# Mutational analysis of a minibinder against an NmrA-like protein

The target is an NmrA-like family protein from Mycobacteroides abscessus. Its binding site comprises a β-strand available for backbone pairing, the helices flanking it and several nearby loops.

Target sequence: MNQSAREGVTRLVALSAINCDDDFSRQPSRFRGDRNKEVEQYAAGSGLQWVSLRPTVFASNFLGMWGTQLQAGDVVRGPHAAASAAPIADSDISEVAARALLTDELLGQRIPLTGPQAFTNAGLVAVLGDVLGRPLEYQQVSDDLVRQRFGRLGFPAGFADAYLAMQAATVTEPAIVTHDVDRILGRPAETFASWANRFRTRFAPAEFAAQKG

Starting 65-residue minibinder: KKRYRIYYFRFNNNLVLRLPEVDDDDDPTESAIEIDDDNDEEKVKKFVSKVLKEYKENNFFFYFI

A model of the two together, with the target as the first chain:
């Protein structure tokens, strides 16, 4: 009990997710081995000081999801044009984690972390288009085509269905926006536009992306 | 003055960051950084960013939700 706090570890900061309390059918990362609620429960039950961070979708996820498509052309194909997210800049997550490690004000909290604004899928592509100076378009495709694409990319069984269910849920209940980044860091969370501008070369056609200098 | 080490481990596929409670100048871990008190926030941010990047590079198209 008191002895464990002196044996080399005094604090745990767990990386969970904003949807960790959702039905498992809407938690795609579980199908790749993530246990977002369980890591939070581990930290909370440890007997140590703890914080659980619950970020929403990372802005950098769009590099993986849309980067290849945008390197090939001006059209992004994906599900549900009206599904929404409030992407969080990866560096804002890192800065909140640093604060959770170094100060006491966050102890015992489960902190939902989002970027400052929600956008539909079509809206996110429009922001990218404005930042990149390109006439980008989001084209909604069928769920079956999305399943086929995840299968070709090697995602495990069940992942695509959970991803689609998560997306569909945000059509009727738009992604929440929290202000915990602003409150904790004493500054506005980074906008998706600002993040996209910092990473703009990662969306450029492959020939130009390789020519950095 | 008090020195700390910050390191991480995996719980299943999820990251947990740790803060040792004592001086760890004889701690043998290689995946850690040393910090002094409240002036090292930027150093910790950079460490966490590196860990997150390495974590994502091992998981193509990885989502935290």
């Amino acid at each position: 009990m008191n002895q464990s706090a002196r044996e080399g570890v005094t604090r745990l900061v767990a990386l969970s997710a904003i949807n960790c309390d959702d039905d498992f059918s809407r938690q795609p990362s579980r199908f790749r081995g993530d246990r977002n609620k369980e890591v939070e429960q581990y930290a909370a039950g440890s007997g140590l000081q703890w914080v659980s961070l619950r970020p929403t979708v990372f802005a950098s996820n769009f590099l993986g999801m849309w980067g290849t498509q945008l390197q090939a052309g001006d059209v992004v194909r994906g599900p549900h044009a009206a599904a929404s997210a409030a992407p969080i800049a990866d560096s804002d997550i890192s800065e909140v984690a640093a604060r959770a490690l170094l100060t006491d004000e966050l102890l015992g909290q489960r902190i939902p972390l989002t970027g400052p604004q929600a956008f539909t899928n079509a809206g996110l592509v429009a922001v990218l288009g404005d930042v990149l100076g390109r006439p980008l378009e989001y084209q909604q495709v069928s769920d079956d085509l999305v399943r086929q694409r995840f299968g070709r990319l090697g995602f495990p069984a069940g992942f695509a269905d959970a991803y689609l269910a998560m997306q569909a849920a945000t059509v009727t209940e738009p992604a929440i926006v929290t202000h915990d980044v602003d409150r904790i860091l004493g500054r506005p969370a980074e906008t998706f536009a600002s993040w996209a501008n910092r990473f703009r070369t990662r969306f450029a056609p492959a020939e130009f992306a390789a020519q950095k200098g | 003055k008090k020195r700390y080490r910050i390191y991480y481990f995996r719980f299943n596929n999820n990251l947990v960051l740790r803060l040792p409670e004592v001086d760890d100048d004889d701690d043998p871990t290689e995946s850690a950084i040393e910090i002094d008190d409240d002036n090292d926030e930027e150093k910790v941010k950079k460490f966490v960013s590196k860990v997150l990047k390495e974590y994502k590079e091992n998981n193509f198209f990885f989502y935290f939700i």

Every structure here is predicted, and every outcome is inferred from those predictions rather than measured.

Initially, the binder's second strand pairs with the target strand around Arg11 to Leu15. Its first strand reaches target Val39, Tyr42 and Leu101, and its helix lies along target Ile93 to Leu102. Each mutant is built from and compared with the reference, meaning the best design so far.

## Mutant 1

Phe11→Trp/Phe64→Trp ranks about level with the starting design, which remains the reference. On the first strand, Trp11 covers target Glu38, Val39 and Tyr42 as phenylalanine does, suggesting room for a larger ring. In the C-terminal loop, Trp64 turns a glancing contact with target Ser29 into packing and a backbone hydrogen bond, while some contacts elsewhere disappear.

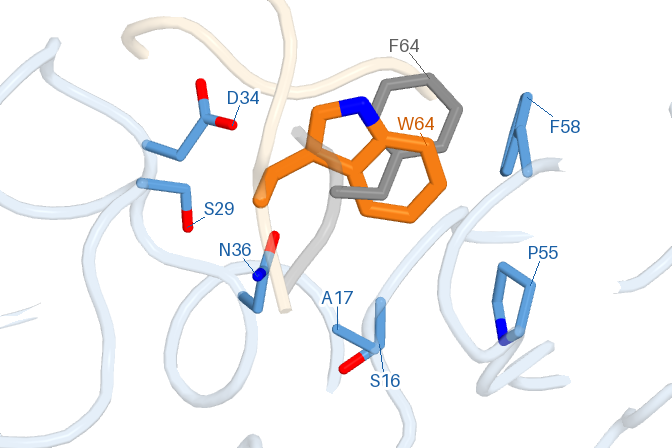
Phe64→Trp near target Ser29, Asp34 and Phe58, with the old side chain gray, the new one orange and target residues blue. Dashes in these pictures mark polar contacts in a single prediction; the discussion ignores those that don't recur across predictions.

## Mutant 2

Tyr4→Trp/Asp37→Glu ranks better and becomes the reference. Neither first-strand position 4 nor loop position 37 touches the target consistently, before or after. Elsewhere, binder Leu17 gains packing against target Val13, and binder Tyr63 against target Leu15. The benefit may be indirect, as contacts at the mutated positions do not explain it.

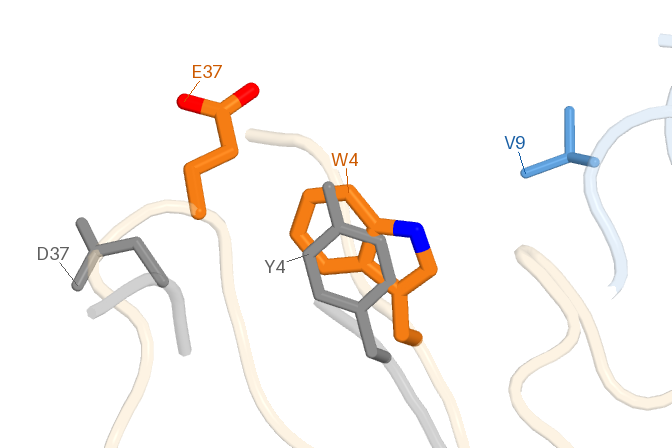
Tyr4→Trp/Asp37→Glu, shown with target Val9.

## Mutant 3

Val16→Ile/Glu21→Tyr is predicted to diminish binding sharply. Both positions lie on the second strand, where the reference's Val16 rests against target Leu12 and Glu21 has no stable partner. The mutant cannot be placed reliably on the target. Added bulk may disturb strand pairing, but neither mutation can be singled out.

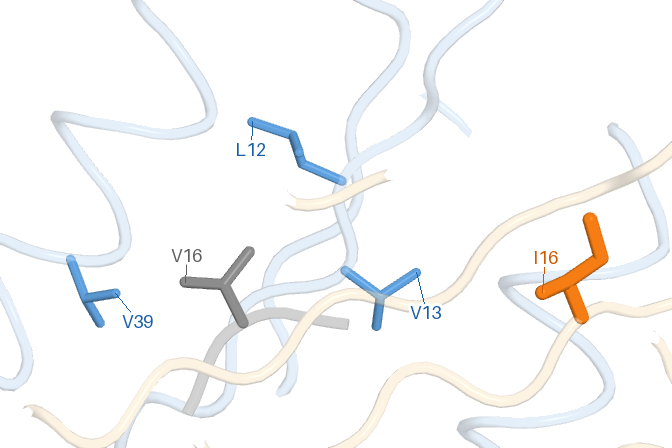
Val16→Ile laid onto the earlier design's pose, beside target Leu12, Val13 and Val39.

## Mutant 4

Leu17→Gln/Glu41→Lys ranks far worse and yields no dependable binding pose. In the reference, second-strand Leu17 pairs with the backbone of target Val13 and contacts target Leu101, while helix residue Glu41 forms a salt bridge with target Arg99. A polar amide plausibly suits that hydrophobic patch poorly, and lysine could repel the arginine.

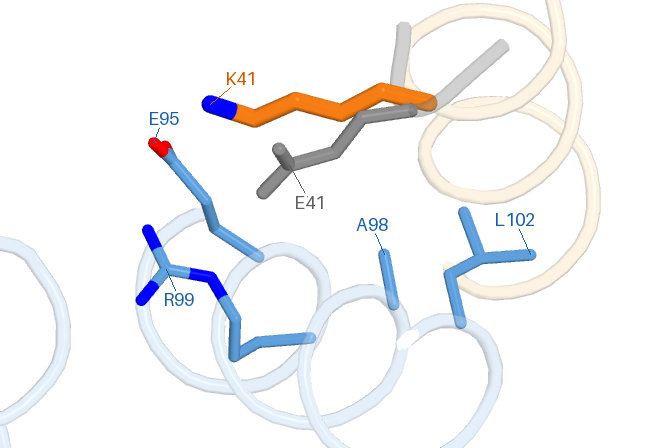
Glu41→Lys with target Glu95, Ala98, Arg99 and Leu102.

## Mutant 5

Leu17→Phe/Tyr63→Phe is predicted to boost binding, and both mutations are carried forward. Phe17 keeps the backbone pairing with target Val13 and offers a larger hydrophobic face to target Leu101. In the C-terminal loop, Phe63 retains target Phe58 and Asn61 as partners but gives up the tyrosine's contact with target Leu15 and hydrogen bond to target Ser16. That bond appears dispensable, although the gain cannot be assigned to either mutation.

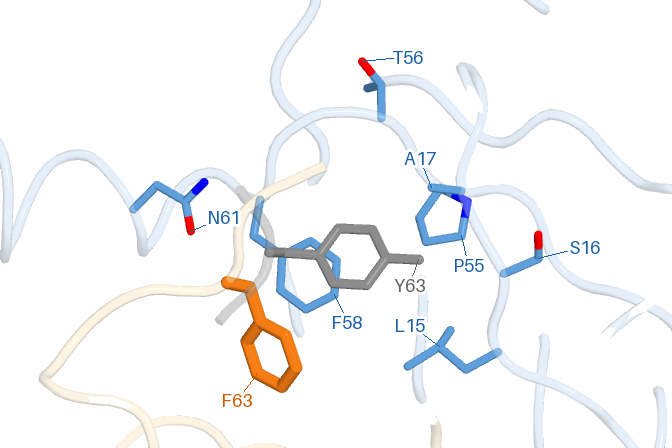
Tyr63→Phe among target Leu15, Ser16, Phe58 and Asn61.

## Mutant 6

With Asn13→Ser/Val48→Thr, the design ranks far worse. In the loop between the strands, the shorter Ser13 still touches target Asp34 but loses asparagine's hydrogen bond to it and the contact with target Gly33. On the helix, Thr48 keeps valine's contacts with target Ser94 and Ala97 and adds a hydrogen bond to the Ser94 backbone. The weakened loop anchor, the cost of burying a hydroxyl, or both may be responsible.

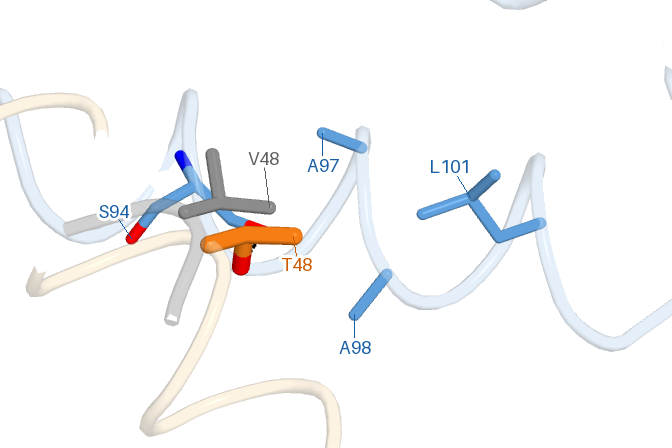
Val48→Thr facing target Ser94, Ala97, Ala98 and Leu101.

## Mutant 7

Predicted binding diminishes greatly with Leu15→Phe/Phe63→Met. On the second strand, binder Phe15 preserves backbone pairing with target Leu15 but loses the packing against it. Met63 keeps the contacts with target Phe58 and Asn61. A rigid ring may fit position 15 poorly, or flexible methionine may be a weak substitute for the ring at 63.

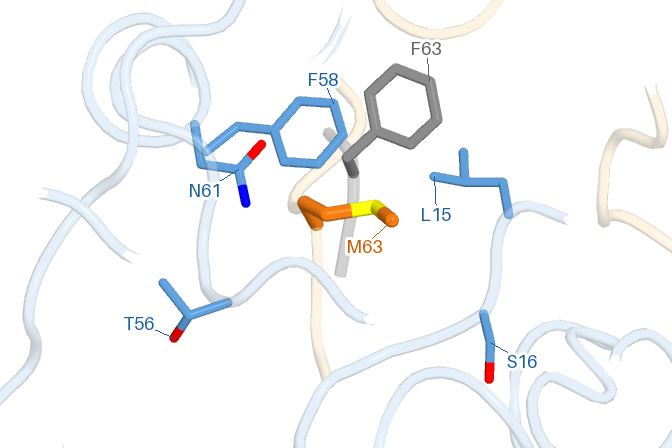
Phe63→Met near target Leu15, Phe58 and Asn61.

## Mutant 8

Phe9→Asn/Phe64→Arg ranks far worse, and the binder adopts a different pose. First-strand Phe9 lies against target Leu12 and Tyr42, whereas Asn9 has no lasting contact. Position 64 leaves target Phe155, Phe159 and Tyr163 for target Thr10 and Arg11, bringing like charges together. Removing hydrophobic rings probably undermines the original arrangement.

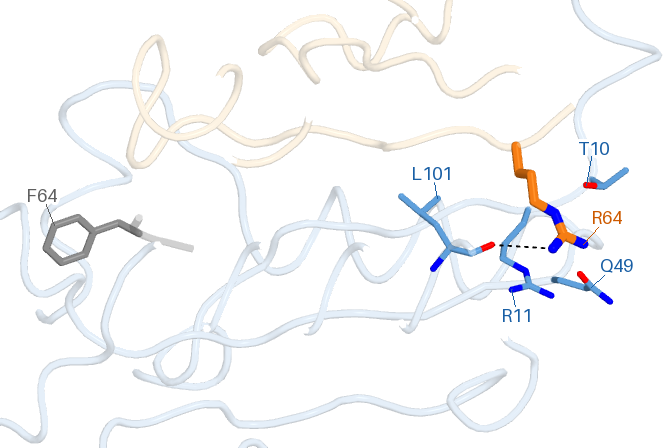
Phe64→Arg near target Thr10, Arg11 and Leu101, with the old binder laid onto the new pose.

## Mutant 9

The helix mutant Leu52→His/Lys56→Leu also ranks far worse. Leu52 only grazes the target around Ile93, and Lys56 hydrogen-bonds to target Ser60; both replacements instead lean against target Phe58. Losing that bond or partly burying a polar histidine could outweigh the new packing.

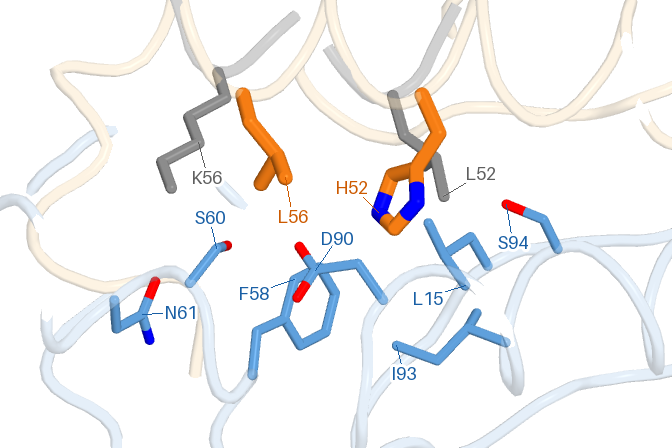
Leu52→His/Lys56→Leu with target Phe58, Ser60 and Ile93.

## Mutant 10

Phe64→Tyr/Ile65→Met leaves the ranking essentially unchanged, so the reference stands. Tyr64 loses the aromatic cluster around target Phe155 and only skims the surface near target Ser29. Terminal Met65 touches target Thr56 and Val57 but lacks isoleucine's backbone bonds to target Asn19 and Ser29. These particular tail contacts seem to matter little.

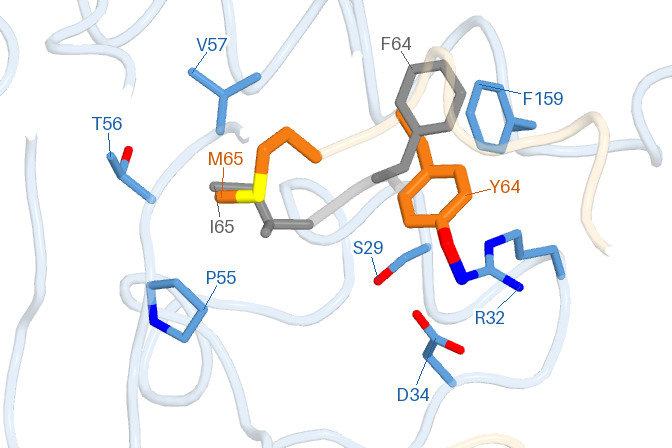
Phe64→Tyr/Ile65→Met near target Ser29, Thr56, Val57 and Phe159.

## Mutant 11

Glu41→Gln/Ile65→Leu ranks on a par with the reference and is not retained. Gln41 loses the salt bridge to target Arg99 but lies against target Ala98 and Leu102. Leu65 keeps most of isoleucine's partners, including target Asn19, Ser29, Thr56 and Met166. The salt bridge therefore appears unnecessary.

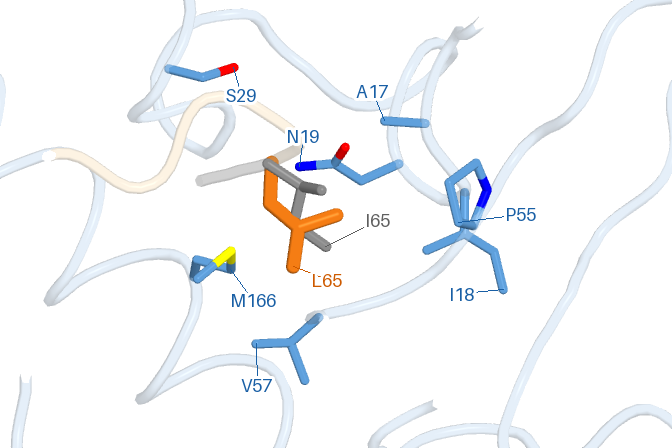
Ile65→Leu among target Asn19, Ser29, Val57 and Met166.

## Mutant 12

Asn14→Leu/Val48→Ile is predicted to diminish binding. At the start of the second strand, Asn14 hydrogen-bonds to target Asn36 and the backbones of target Leu15 and Arg35. Leu14 pairs with and touches target Leu15, but its side chain cannot form hydrogen bonds. Ile48 keeps valine's contacts and also reaches target Leu101, making the lost polar network the likelier cause.

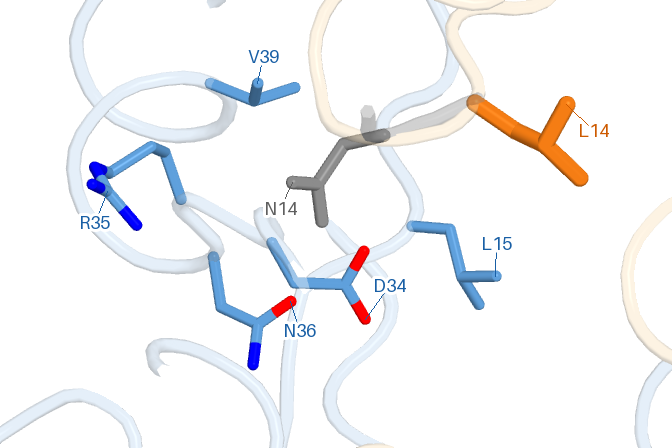
Asn14→Leu beside target Leu15, Arg35 and Asn36.

## Mutant 13

Phe11→Tyr/Asn14→Val ranks far worse. Tyr11 no longer holds onto target Glu38, Val39 and Tyr42, and Val14 merely brushes target Leu15 and Val39, without asparagine's hydrogen bonds. Since tryptophan is tolerated at position 11, the change at 14 may be what loosens this region, though a role for tyrosine is not excluded.

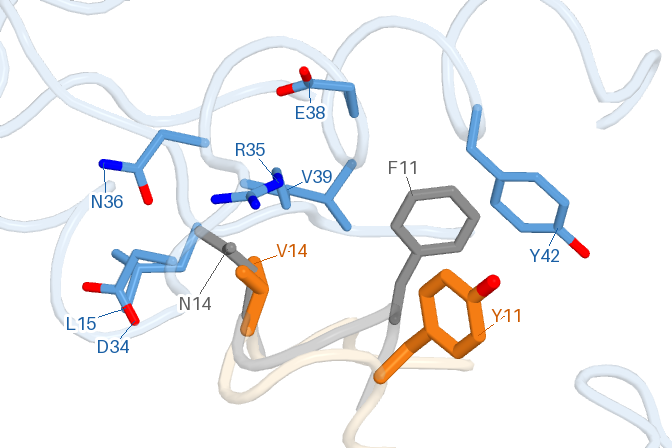
Phe11→Tyr/Asn14→Val with target Leu15, Asn36, Val39 and Tyr42.

## Mutant 14

Asn14→Phe/Phe64→Leu is predicted to diminish binding severely, and the pose shifts. Phe14 exchanges asparagine's hydrogen bonds for packing against target Leu12, Ala14, Val39 and Tyr42, while binder Phe9 loses its contact with that tyrosine. Leu64 moves from the target's Phe155 cluster to its Leu15 and Phe58. The new hydrophobic contacts apparently cannot replace the polar anchor.

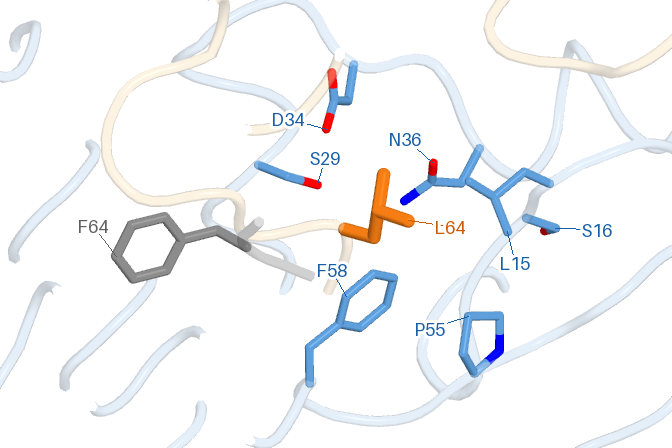
Phe64→Leu near target Leu15, Ser29, Asn36 and Phe58.

## Mutant 15

The ranking holds about steady with Ile6→Val/Phe11→Arg, and the reference is kept. On the first strand, the shorter Val6 largely withdraws from target Leu101. Arg11 loses target Glu38 but still lies against target Val39 and Tyr42, presumably through its aliphatic stem. An aromatic ring thus seems optional at position 11.

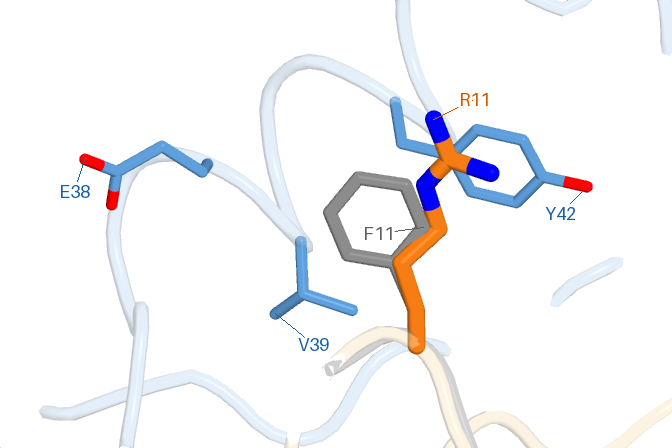
Phe11→Arg facing target Glu38, Val39 and Tyr42.

## Mutant 16

Asn14→Glu/Phe62→Asn ranks far worse, with a shifted pose. Glu14 makes no persistent target contact; its charged carboxylate cannot donate hydrogen bonds as asparagine's amide does. In the C-terminal loop, Asn62 gives up phenylalanine's packing against target Gly64, Met65 and Phe155. Either loss could account for the decline.

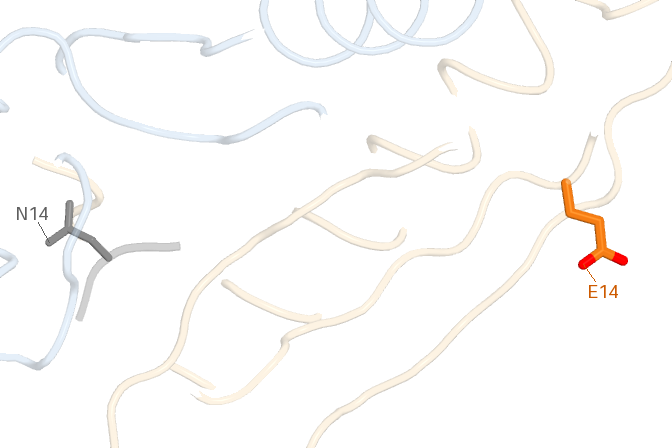
Asn14→Glu with the old binder laid onto the new pose and no target residue close enough to draw.

## Mutant 17

Pro20→Glu/Glu41→Ala ranks better and becomes the reference. Second-strand Glu20, like proline, sits only loosely against target Val9 and Thr10. However, binder Leu19 gains packing against target Arg11, and binder Glu21 gains backbone pairing with target Val9. Ala41 drops the salt bridge to target Arg99 and scarcely meets the target. Removing proline may regularize the strand, and alanine may stabilize the helix, but their effects are not separated.

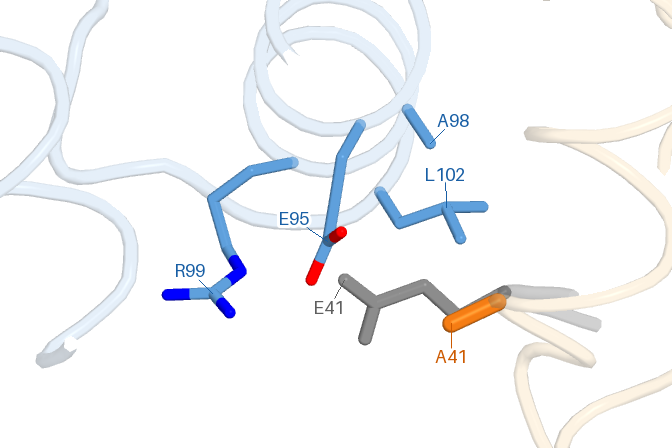
Glu41→Ala opposite target Ala98, Arg99 and Leu102.

## Final design and target preferences

Mutant 17 is the best design overall and ranks far better than the start, with a confidently predicted interface. It carries Tyr4→Trp/Leu17→Phe/Pro20→Glu/Asp37→Glu/Glu41→Ala/Tyr63→Phe.

Final sequence: KKRWRIYYFRFNNNLVFRLEEVDDDDDPTESAIEIDEDNDAEKVKKFVSKVLKEYKENNFFFFFI

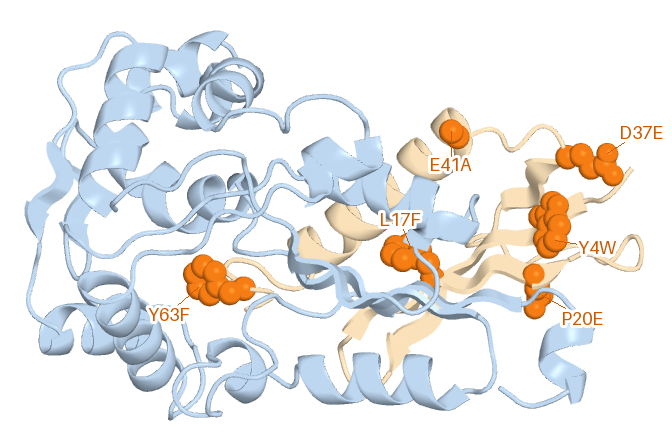
The final complex, with the target pale blue, the binder pale orange and side chains that differ from the start as orange spheres.

Because the mutations come in pairs, preferences at single positions remain inferences. The predictions favor a proline-free strand in which binder positions 15, 17, 19 and 21 pair with target Leu15, Val13, Arg11 and Val9. Hydrophobic side chains support it: leucine at 15 and 19, valine at 16, and phenylalanine at 17 against target Leu101. At its start, they favor asparagines at 13 and 14, bonding to the target's Asp34 to Asn36 segment. Every mutant that replaces Asn14 ranks worse.

Around this core, the favored binder places Phe9 against target Tyr42, nonpolar Val48 against target Ala97, Lys56 near target Ser60, and phenylalanines at 62 and 63. Position 11 accepts tryptophan or arginine, positions 64 and 65 accept some other bulky, largely hydrophobic residues, and position 41 needs no salt bridge. The predictions disfavor mutants that put polar residues at hydrophobic positions 9, 17, 48, 52 or 62, add bulk at 15 or 16, or bring a positive charge to position 41 beside target Arg99.